# Reading a nanobody interface on RsfS

RsfS is a ribosomal silencing factor, a bacterial protein that keeps the two ribosomal subunits from joining, and the version targeted here comes from Actinomycetes. The binding site spans a helical stretch, neighboring loops and a β-sheet face, with both hydrophobic and charged side chains on offer.

Target sequence: MVASPESVQMAEIAVHAARDKLADDVVAIDVSEQLVITDVFVIASADNERQVSAILDEVEDKLREAGYKPVRREGTREGRWALVDYVELVVHIQHAEEREFYALERLWKDCPIIDIPEDAAS

Starting nanobody: EVQLVESGGGLVQPGRSLTLSCAASGFTVSTSLMGWYRQAPGKQRELVAAIFGDLTGYADSVKGRFTISRDNAKNSIYLQMNSLRPEDTALYYCARMDPLAPGKILVWGQGTQVTVSS

Predicted structure:
């Protein structure tokens, strides 16, 4: 089982939006073999709580422009991590100092990474 | 109700092994993202190992020494800790996490103390 073309397209939008807001360590992971409904996790890091919020807002804005609406948003009161869930795609932004997220990425280590090239602006 | 109960902690000498157990009630571990966390004195709580379906993941500091496993019939997870070091001394917690929101803890256990000392 592999992520659908639509899920990959949504992930591309999310990854580019995160990169536009200068997120660190942006990765897209095909989790479709392990989860029933969700195809792709997009994971990014930020240096502070304001940047976490800014990245998530940009991701939502770009996905809304493409016609996608989230089913939920979640985050901590302190703003140390946040996510937006589009069913087939989940985008998770965390403060770079959060160690728990790095260990959970190791859980997904054998899942395929979806290669999303940078835009041809360079 | 929903509970996680850890056991198996204790005082052990460096280089020895210990097995922690976590019994769950109120939900099914086989379809859950489960993990072991630890908190050493004066440190933040950190993820040690996680299991979801056939996937496992480990913190770098324990990789190769610790093994997480699951027994579906007993609705339990385990942490086999080999080659224990003094720096492994900590309160160890079992946790259920949200697989769609990694890092969000749905349930914490009460913790079991592991002390590695000569």
């Amino acid at each position: 089982m592999v992520a659908s073309p639509e899920s990959v397209q949504m992930a591309e939008i999310a990854v580019h939006a995160a990169r536009d807001k200068l997120a660190d360590d942006v990765v897209a992971i095909d989790v479709s073999e392990q989860l029933v409904i969700t195809d792709v996790f997009v994971i990014a890091s930020a240096d502070n709580e304001r940047q976490v919020s800014a990245i998530l807002d940009e991701v939502e804005d770009k996905l809304r422009e493409a016609g996608y609406k989230p089913v939920r948003r979640e985050g901590t009161r302190e703003g140390r991590w946040a996510l937006v869930d589009y069913v087939e795609l989940v985008v998770h932004i965390q403060h770079a100092e959060e160690r728990e997220f790095y260990a959970l990425e190791r859980l997904w280590k054998d899942c395929p990474i979806i290669d999303i090239p940078e835009d041809a602006a360079s | 109700e929903v509970q996680l109960v850890e056991s198996g902690g204790g005082l052990v000498q460096p280089g020895r092994s210990l097995t922690l157990s976590c019994a769950a009630s109120g939900f099914t571990v086989s379809t859950s993202l489960m993990g072991w966390y630890r908190q050493a004195p004066g440190k933040q709580r950190e993820l040690v190992a996680a299991i979801f379906g056939d996937l496992t993941g480990y913190a770098d500091s324990v990789k190769g020494r610790f093994t997480i496993s699951r027994d579906n019939a007993k609705n339990s997870i385990y942490l086999q800790m080999n080659s224990l070091r003094p720096e492994d001394t900590a309160l160890y917690y079992c946790a259920r996490m949200d697989p769609l929101a990694p890092g969000k803890i749905l349930v914490w256990g009460q913790g079991t103390q592991v002390t590695v000392s000569s």

All structures here are computed, and each verdict on binding is a prediction drawn from a modelled interface, not a measurement. Every variant is compared with the template, meaning the best design so far. Numbering runs sequentially along each chain rather than following an antibody scheme, and residues belong to the nanobody unless assigned to the target.

## CDR2 and the tip of CDR3

L55T shortens a CDR2 leucine that rests against target Q34, L107 and W108. The substitution is predicted to be neutral, so the template keeps leucine. Threonine holds on to target L107 alone, which suggests that leucine's wider reach adds little.

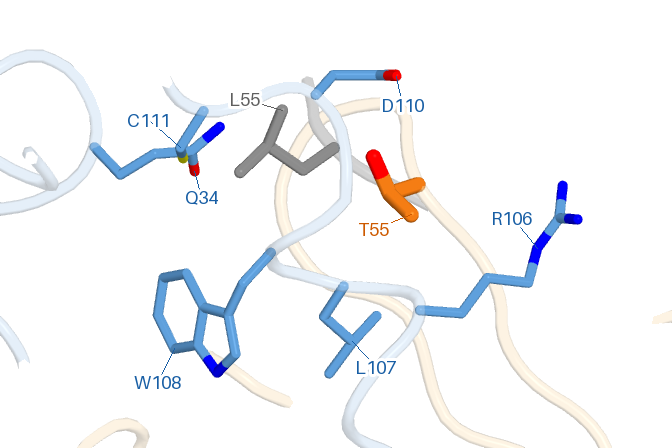
L55T near target Q34, L107 and W108, with the old side chain in gray, the new one in orange and target residues in blue. Only one of the repeated predictions is pictured each time, with dashes for its possible hydrogen bonds; the text goes by what most predictions agree on, which may be fewer bonds.

A59Y puts a large aromatic ring where alanine only grazes target R106. Predicted affinity holds steady, and alanine stays. The tyrosine lies against target R99 and hydrogen bonds to it, but these added contacts bring no evident benefit.

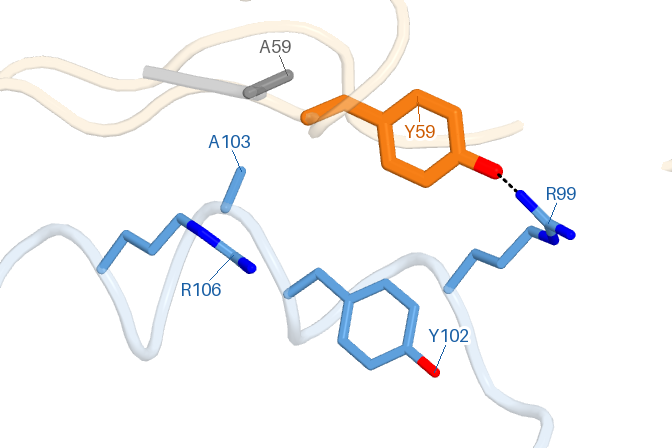
A59Y beside target R99, Y102, A103 and R106.

In CDR3, A101I+P102Y enlarges two neighbors. A101 lightly touches target W81 and L83, while P102 sits against target H92, F101 and L104. The pair comes out behind in the prediction and is dropped. No reliable bound arrangement emerges; crowding or the loss of proline's rigidity could be responsible, and neither substitution can be singled out.

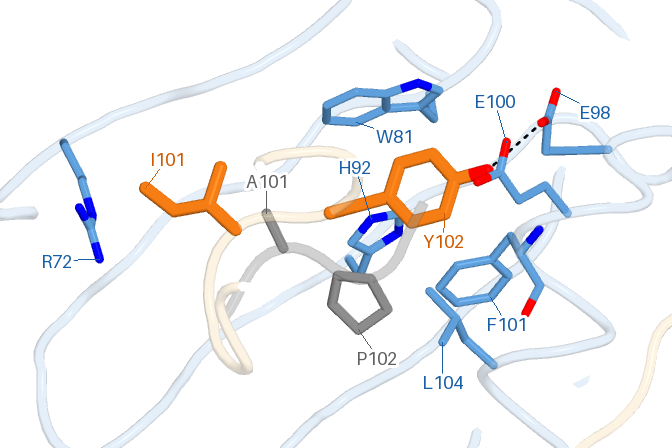
A101I+P102Y among target W81, H92, F101 and L104.

Y58F removes the hydroxyl from a CDR2 tyrosine in marginal contact with target R106. The prediction is a tie, leaving the template unchanged. Phenylalanine makes the same faint contact, so the hydroxyl seems dispensable, although elsewhere P102 loses its packing against target H92.

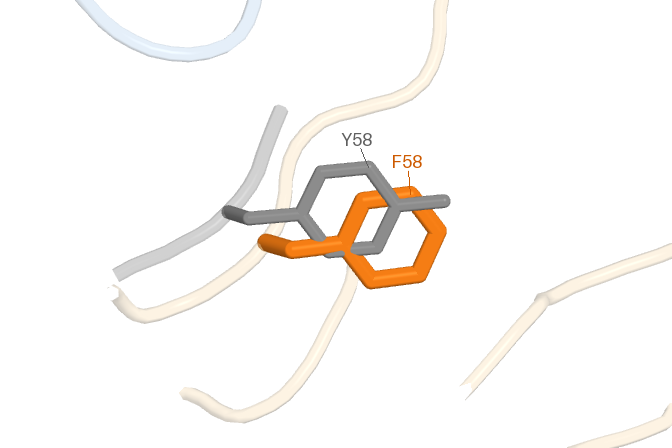
Y58F, with no target residue near enough to be drawn.

I51D+T56P introduces a charge and a proline into CDR2. I51 skims target L107, and T56 skims target R106, L107 and K109. Predicted affinity decreases, and the pair is set aside. The variant cannot be placed on the target with confidence, perhaps because one or both substitutions disturb the shape of CDR2.

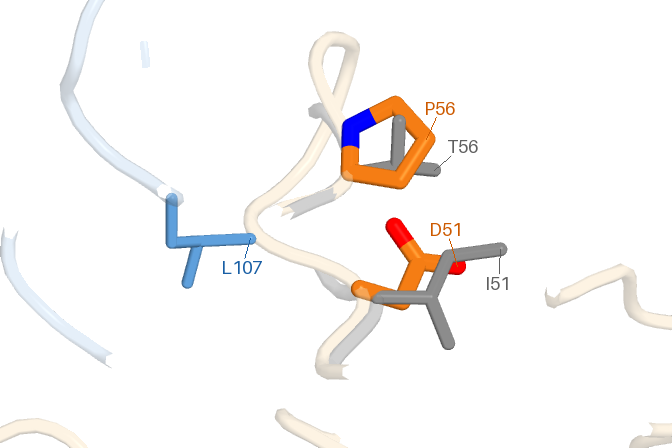
I51D+T56P laid onto the template's pose, beside target L107.

I51F+F52E changes the same isoleucine along with F52, whose ring lies against target L35 and W108. This variant is expected to be a weaker binder and is not kept. Its position on the target is uncertain. A carboxylate would plausibly suit that hydrophobic patch poorly, though added bulk at position 51 may also matter.

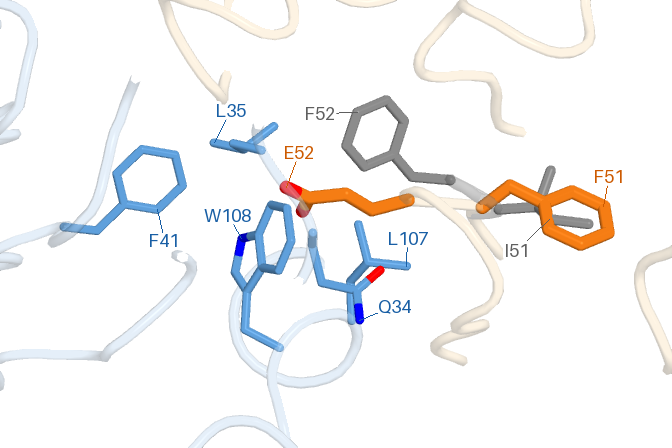
I51F+F52E laid onto the template's pose, near target L35, L107 and W108.

## The sheet face and the rim around target L107

L100V+A101G trims two CDR3 residues: L100, which leans on target T38, and A101, at the edge of target W81 and L83. The result is neither a predicted gain nor a loss, and the template stands. Valine settles against target F41 and V90 while glycine just reaches target L83, so one set of modest contacts may be replacing another.

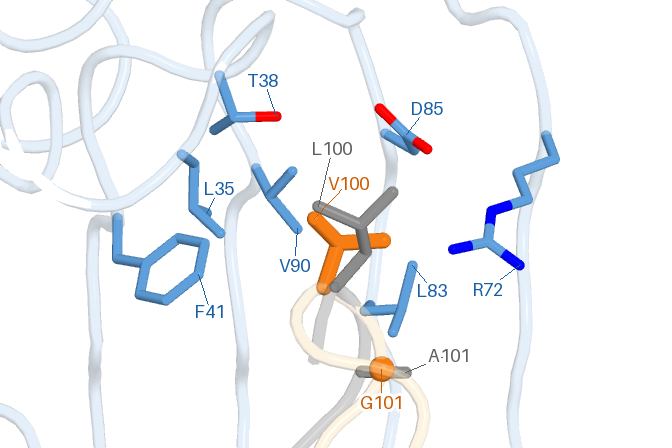
L100V+A101G with target T38, F41, L83 and V90.

D98R reverses the charge of a CDR3 aspartate that forms a salt bridge with target R72 and also lies near the like-charged target E74. It is predicted to be deleterious, so aspartate remains. The model offers no dependable pose, but replacing attraction to target R72 with repulsion is a likely cause.

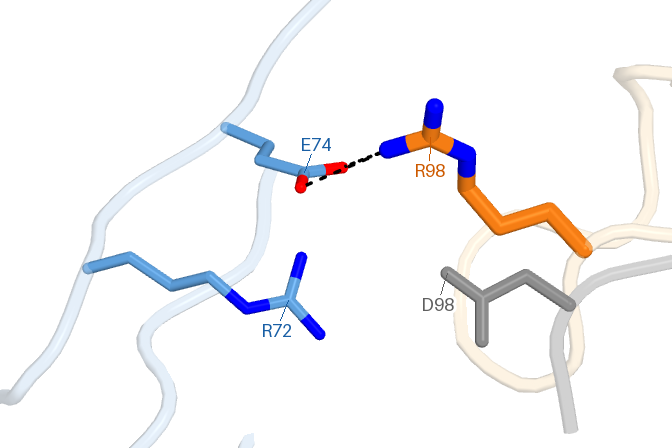
D98R next to target R72 and E74.

I51N makes the isoleucine at the fringe of target L107 polar. Predicted affinity is about the same, and the substitution is not adopted. Asparagine brushes the same target leucine, suggesting that this contact does not need a hydrophobic side chain.

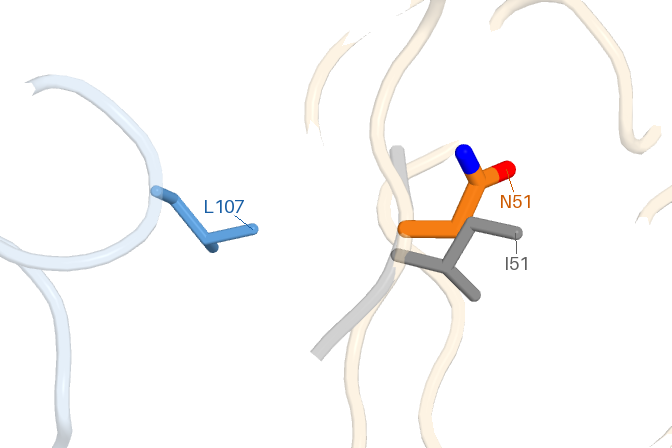
I51N beside target L107.

L100F+A101V enlarges both the leucine on target T38 and the alanine near target W81 and L83. The outcome is a predicted loss, and the pair is discarded. With no trustworthy pose, the cause is open. Both pairs that enlarge A101 fall behind while the one that shrinks it does not, hinting at limited room, though position 101 never changes alone.

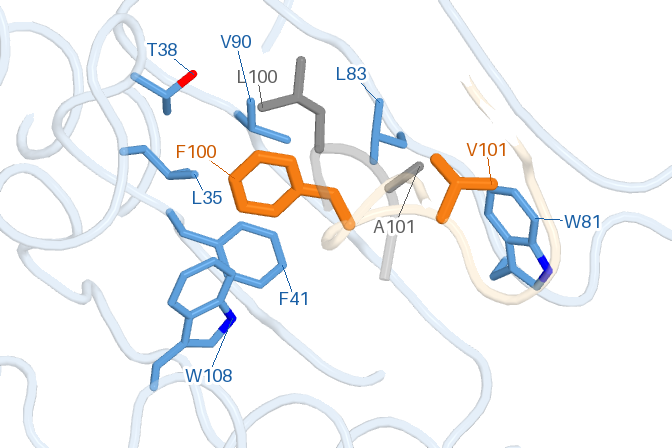
L100F+A101V among target T38, F41, W81, L83 and V90.

G103I adds a branched side chain where a CDR3 glycine scarcely meets target E100 and L104. It comes out level in the prediction, and glycine stays. Isoleucine does nestle against target W81 and H92, but the cost of replacing a flexible glycine may offset that packing.

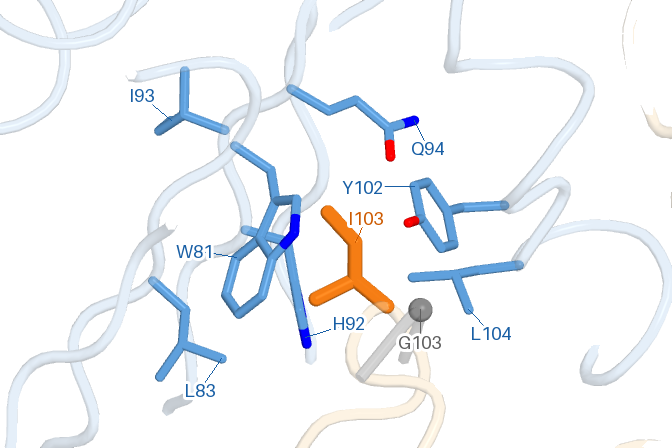
G103I near target W81, L83, H92 and L104.

Back in CDR2, T56D places an acid where threonine loosely borders target R106, L107 and K109. It is predicted to be neutral and is not carried forward. D56 hydrogen bonds to target K109 through its backbone, an interaction that need not depend on the new side chain.

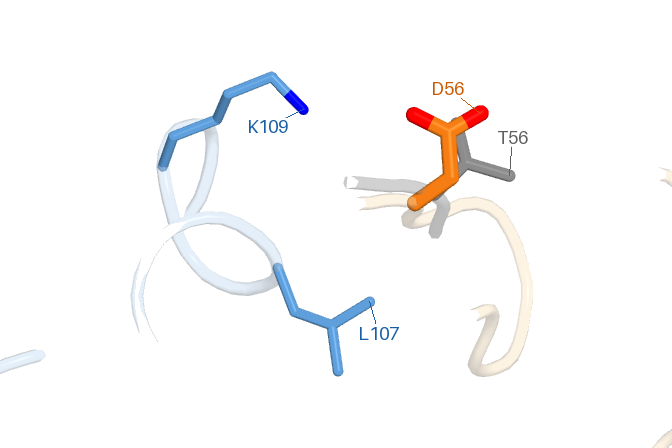
T56D with target L107 and K109.

I51M offers a longer, more flexible replacement for the isoleucine that skims target L107. Predicted affinity hardly moves, so the template is retained. Methionine's contact is equally slight, and together with I51N this suggests that position 51 contributes little directly.

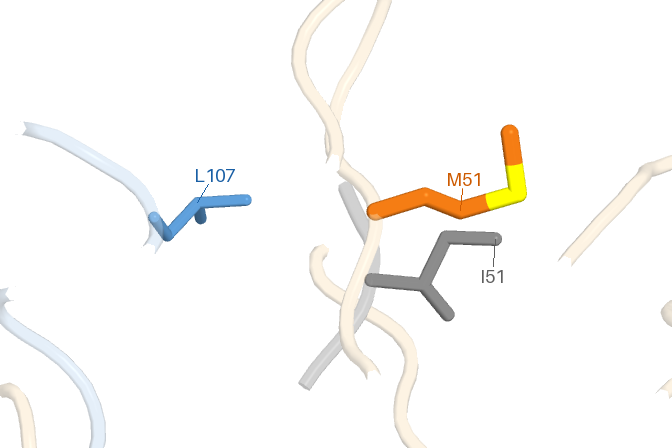
I51M beside target L107.

## Around target Q34, L35, L104 and R72

P99V replaces a CDR3 proline that rests on target L35. Predicted affinity increases, and this variant becomes the template. Valine keeps that contact and also reaches target W108. Its branched side chain probably covers the hydrophobic patch more fully, and release from proline's backbone constraint may help it get there.

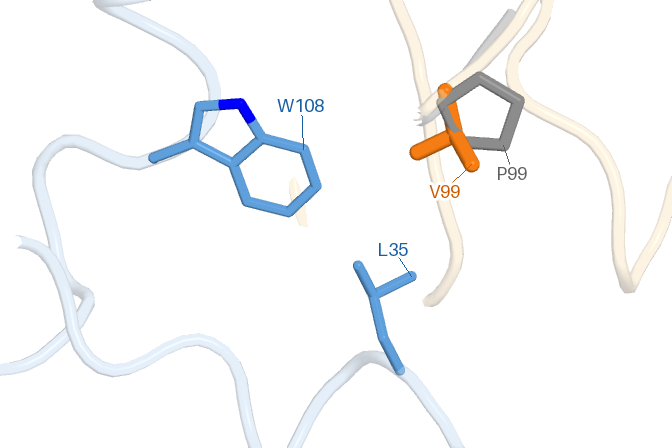
P99V with target L35 and W108.

G53N+M97I alters two loops at once. G53 in CDR2 has no consistent target contact, while M97 in CDR3 lies against target L104. The pair comes out ahead in the prediction, and both substitutions join V99 in the template. N53 hydrogen bonds to the backbone and side chain of target Q34, and I97 maintains the packing on target L104. The new hydrogen bonds are an appealing explanation, since an amide can both donate and accept, but the two substitutions' contributions cannot be separated.

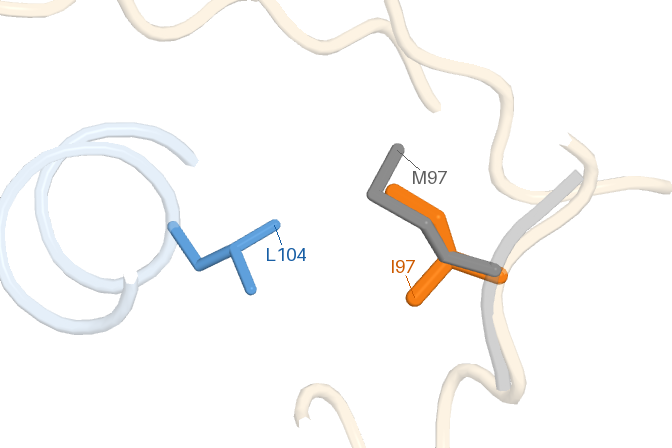
M97I beside target L104.

P102I exchanges the proline that now rests on target L104 for another aliphatic residue. The variant is expected to bind about as well as the template, which keeps proline. Isoleucine touches target F101 and L104, and L100 picks up target V90. Proline's ring therefore seems inessential here, making crowding the more plausible reading of A101I+P102Y.

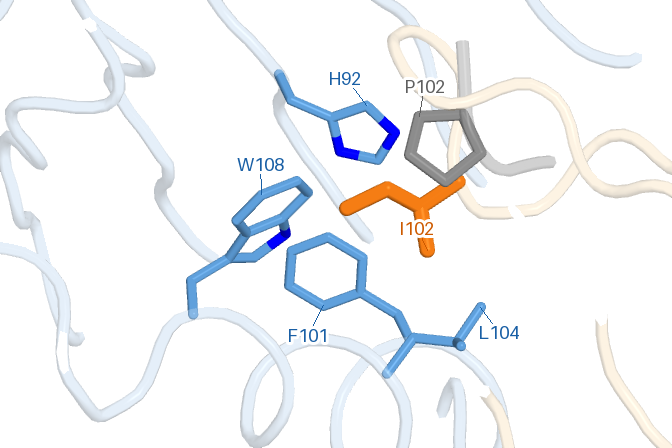
P102I among target H92, F101, L104 and W108.

D98Q substitutes a neutral amide for the aspartate paired with target R72. The predicted loss is large, and D98 stays. Glutamine makes only glancing contact with that arginine. Although L100 gains target V90, other interactions disappear: Y37 against target E100, V99 against target W108, and the hydrogen bond from the T56 backbone to target K109. Taken with D98R, this suggests that the salt bridge helps position the wider interface.

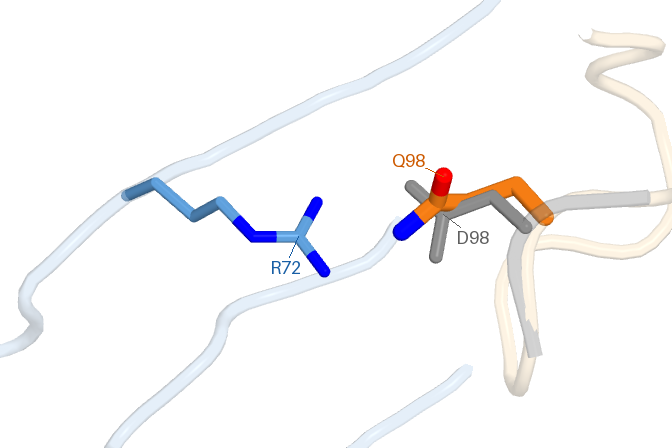
D98Q next to target R72.

L55N puts an amide in place of the CDR2 leucine lying against target Q34, L107 and W108. It is predicted to be beneficial and enters the template. Asparagine still rests on target L107 and adds hydrogen bonds to that residue's backbone and to target Q34, while T56 loses its backbone bond to target K109. Threonine made neither new bond on the earlier template, so the advantage probably comes from the amide's geometry more than from polarity alone.

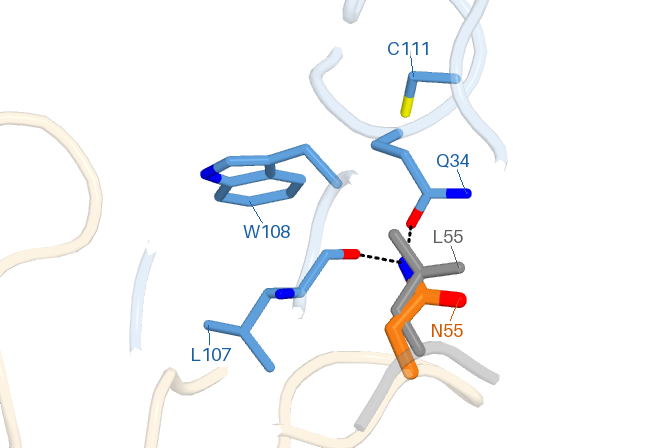
L55N with target Q34, L107 and W108.

## The interface as a whole

The best design carries G53N+L55N+M97I+P99V. It is expected to be a far stronger binder than the starting nanobody, though confidence in its modelled interface is moderate.

Final sequence: EVQLVESGGGLVQPGRSLTLSCAASGFTVSTSLMGWYRQAPGKQRELVAAIFNDNTGYADSVKGRFTISRDNAKNSIYLQMNSLRPEDTALYYCARIDVLAPGKILVWGQGTQVTVSS

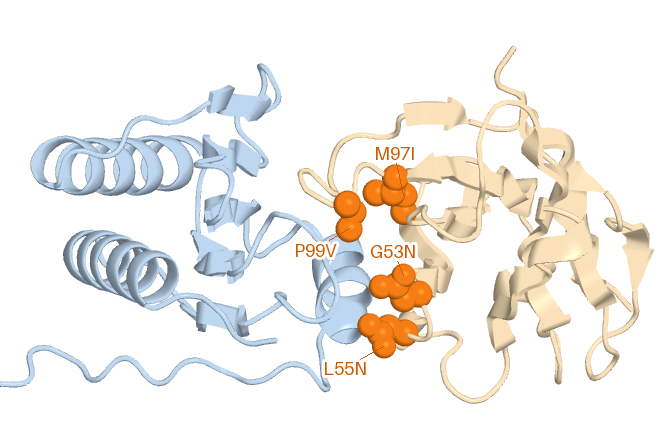
The whole final complex, with the target in pale blue, the nanobody in pale orange and the side chains that differ from the start as orange spheres.

The predictions favor an acidic anchor at position 98, where aspartate pairs with target R72. They also favor hydrophobic cover for target L35 and W108, supplied by V99 and F52, and amides that hydrogen bond around target Q34. The case for N55 is direct, whereas N53 is supported only in combination with I97.

Around this core, L100, A101 and P102 lay nonpolar side chains on the target's sheet, and framework L47 meets its helical stretch. D60 and K104 form modelled salt bridges with target R106 and E74, respectively, although they and L47 are never varied. Extra contacts from positions 59, 102 and 103 bring no predicted gain.

Above all, the predictions argue against neutralizing or reversing the charge of D98. More tentatively, since the evidence comes from paired substitutions, they favor keeping position 101 small and avoiding aromatic bulk at 100 and 102, an acid at 52, proline at 56, and aspartate or phenylalanine at 51.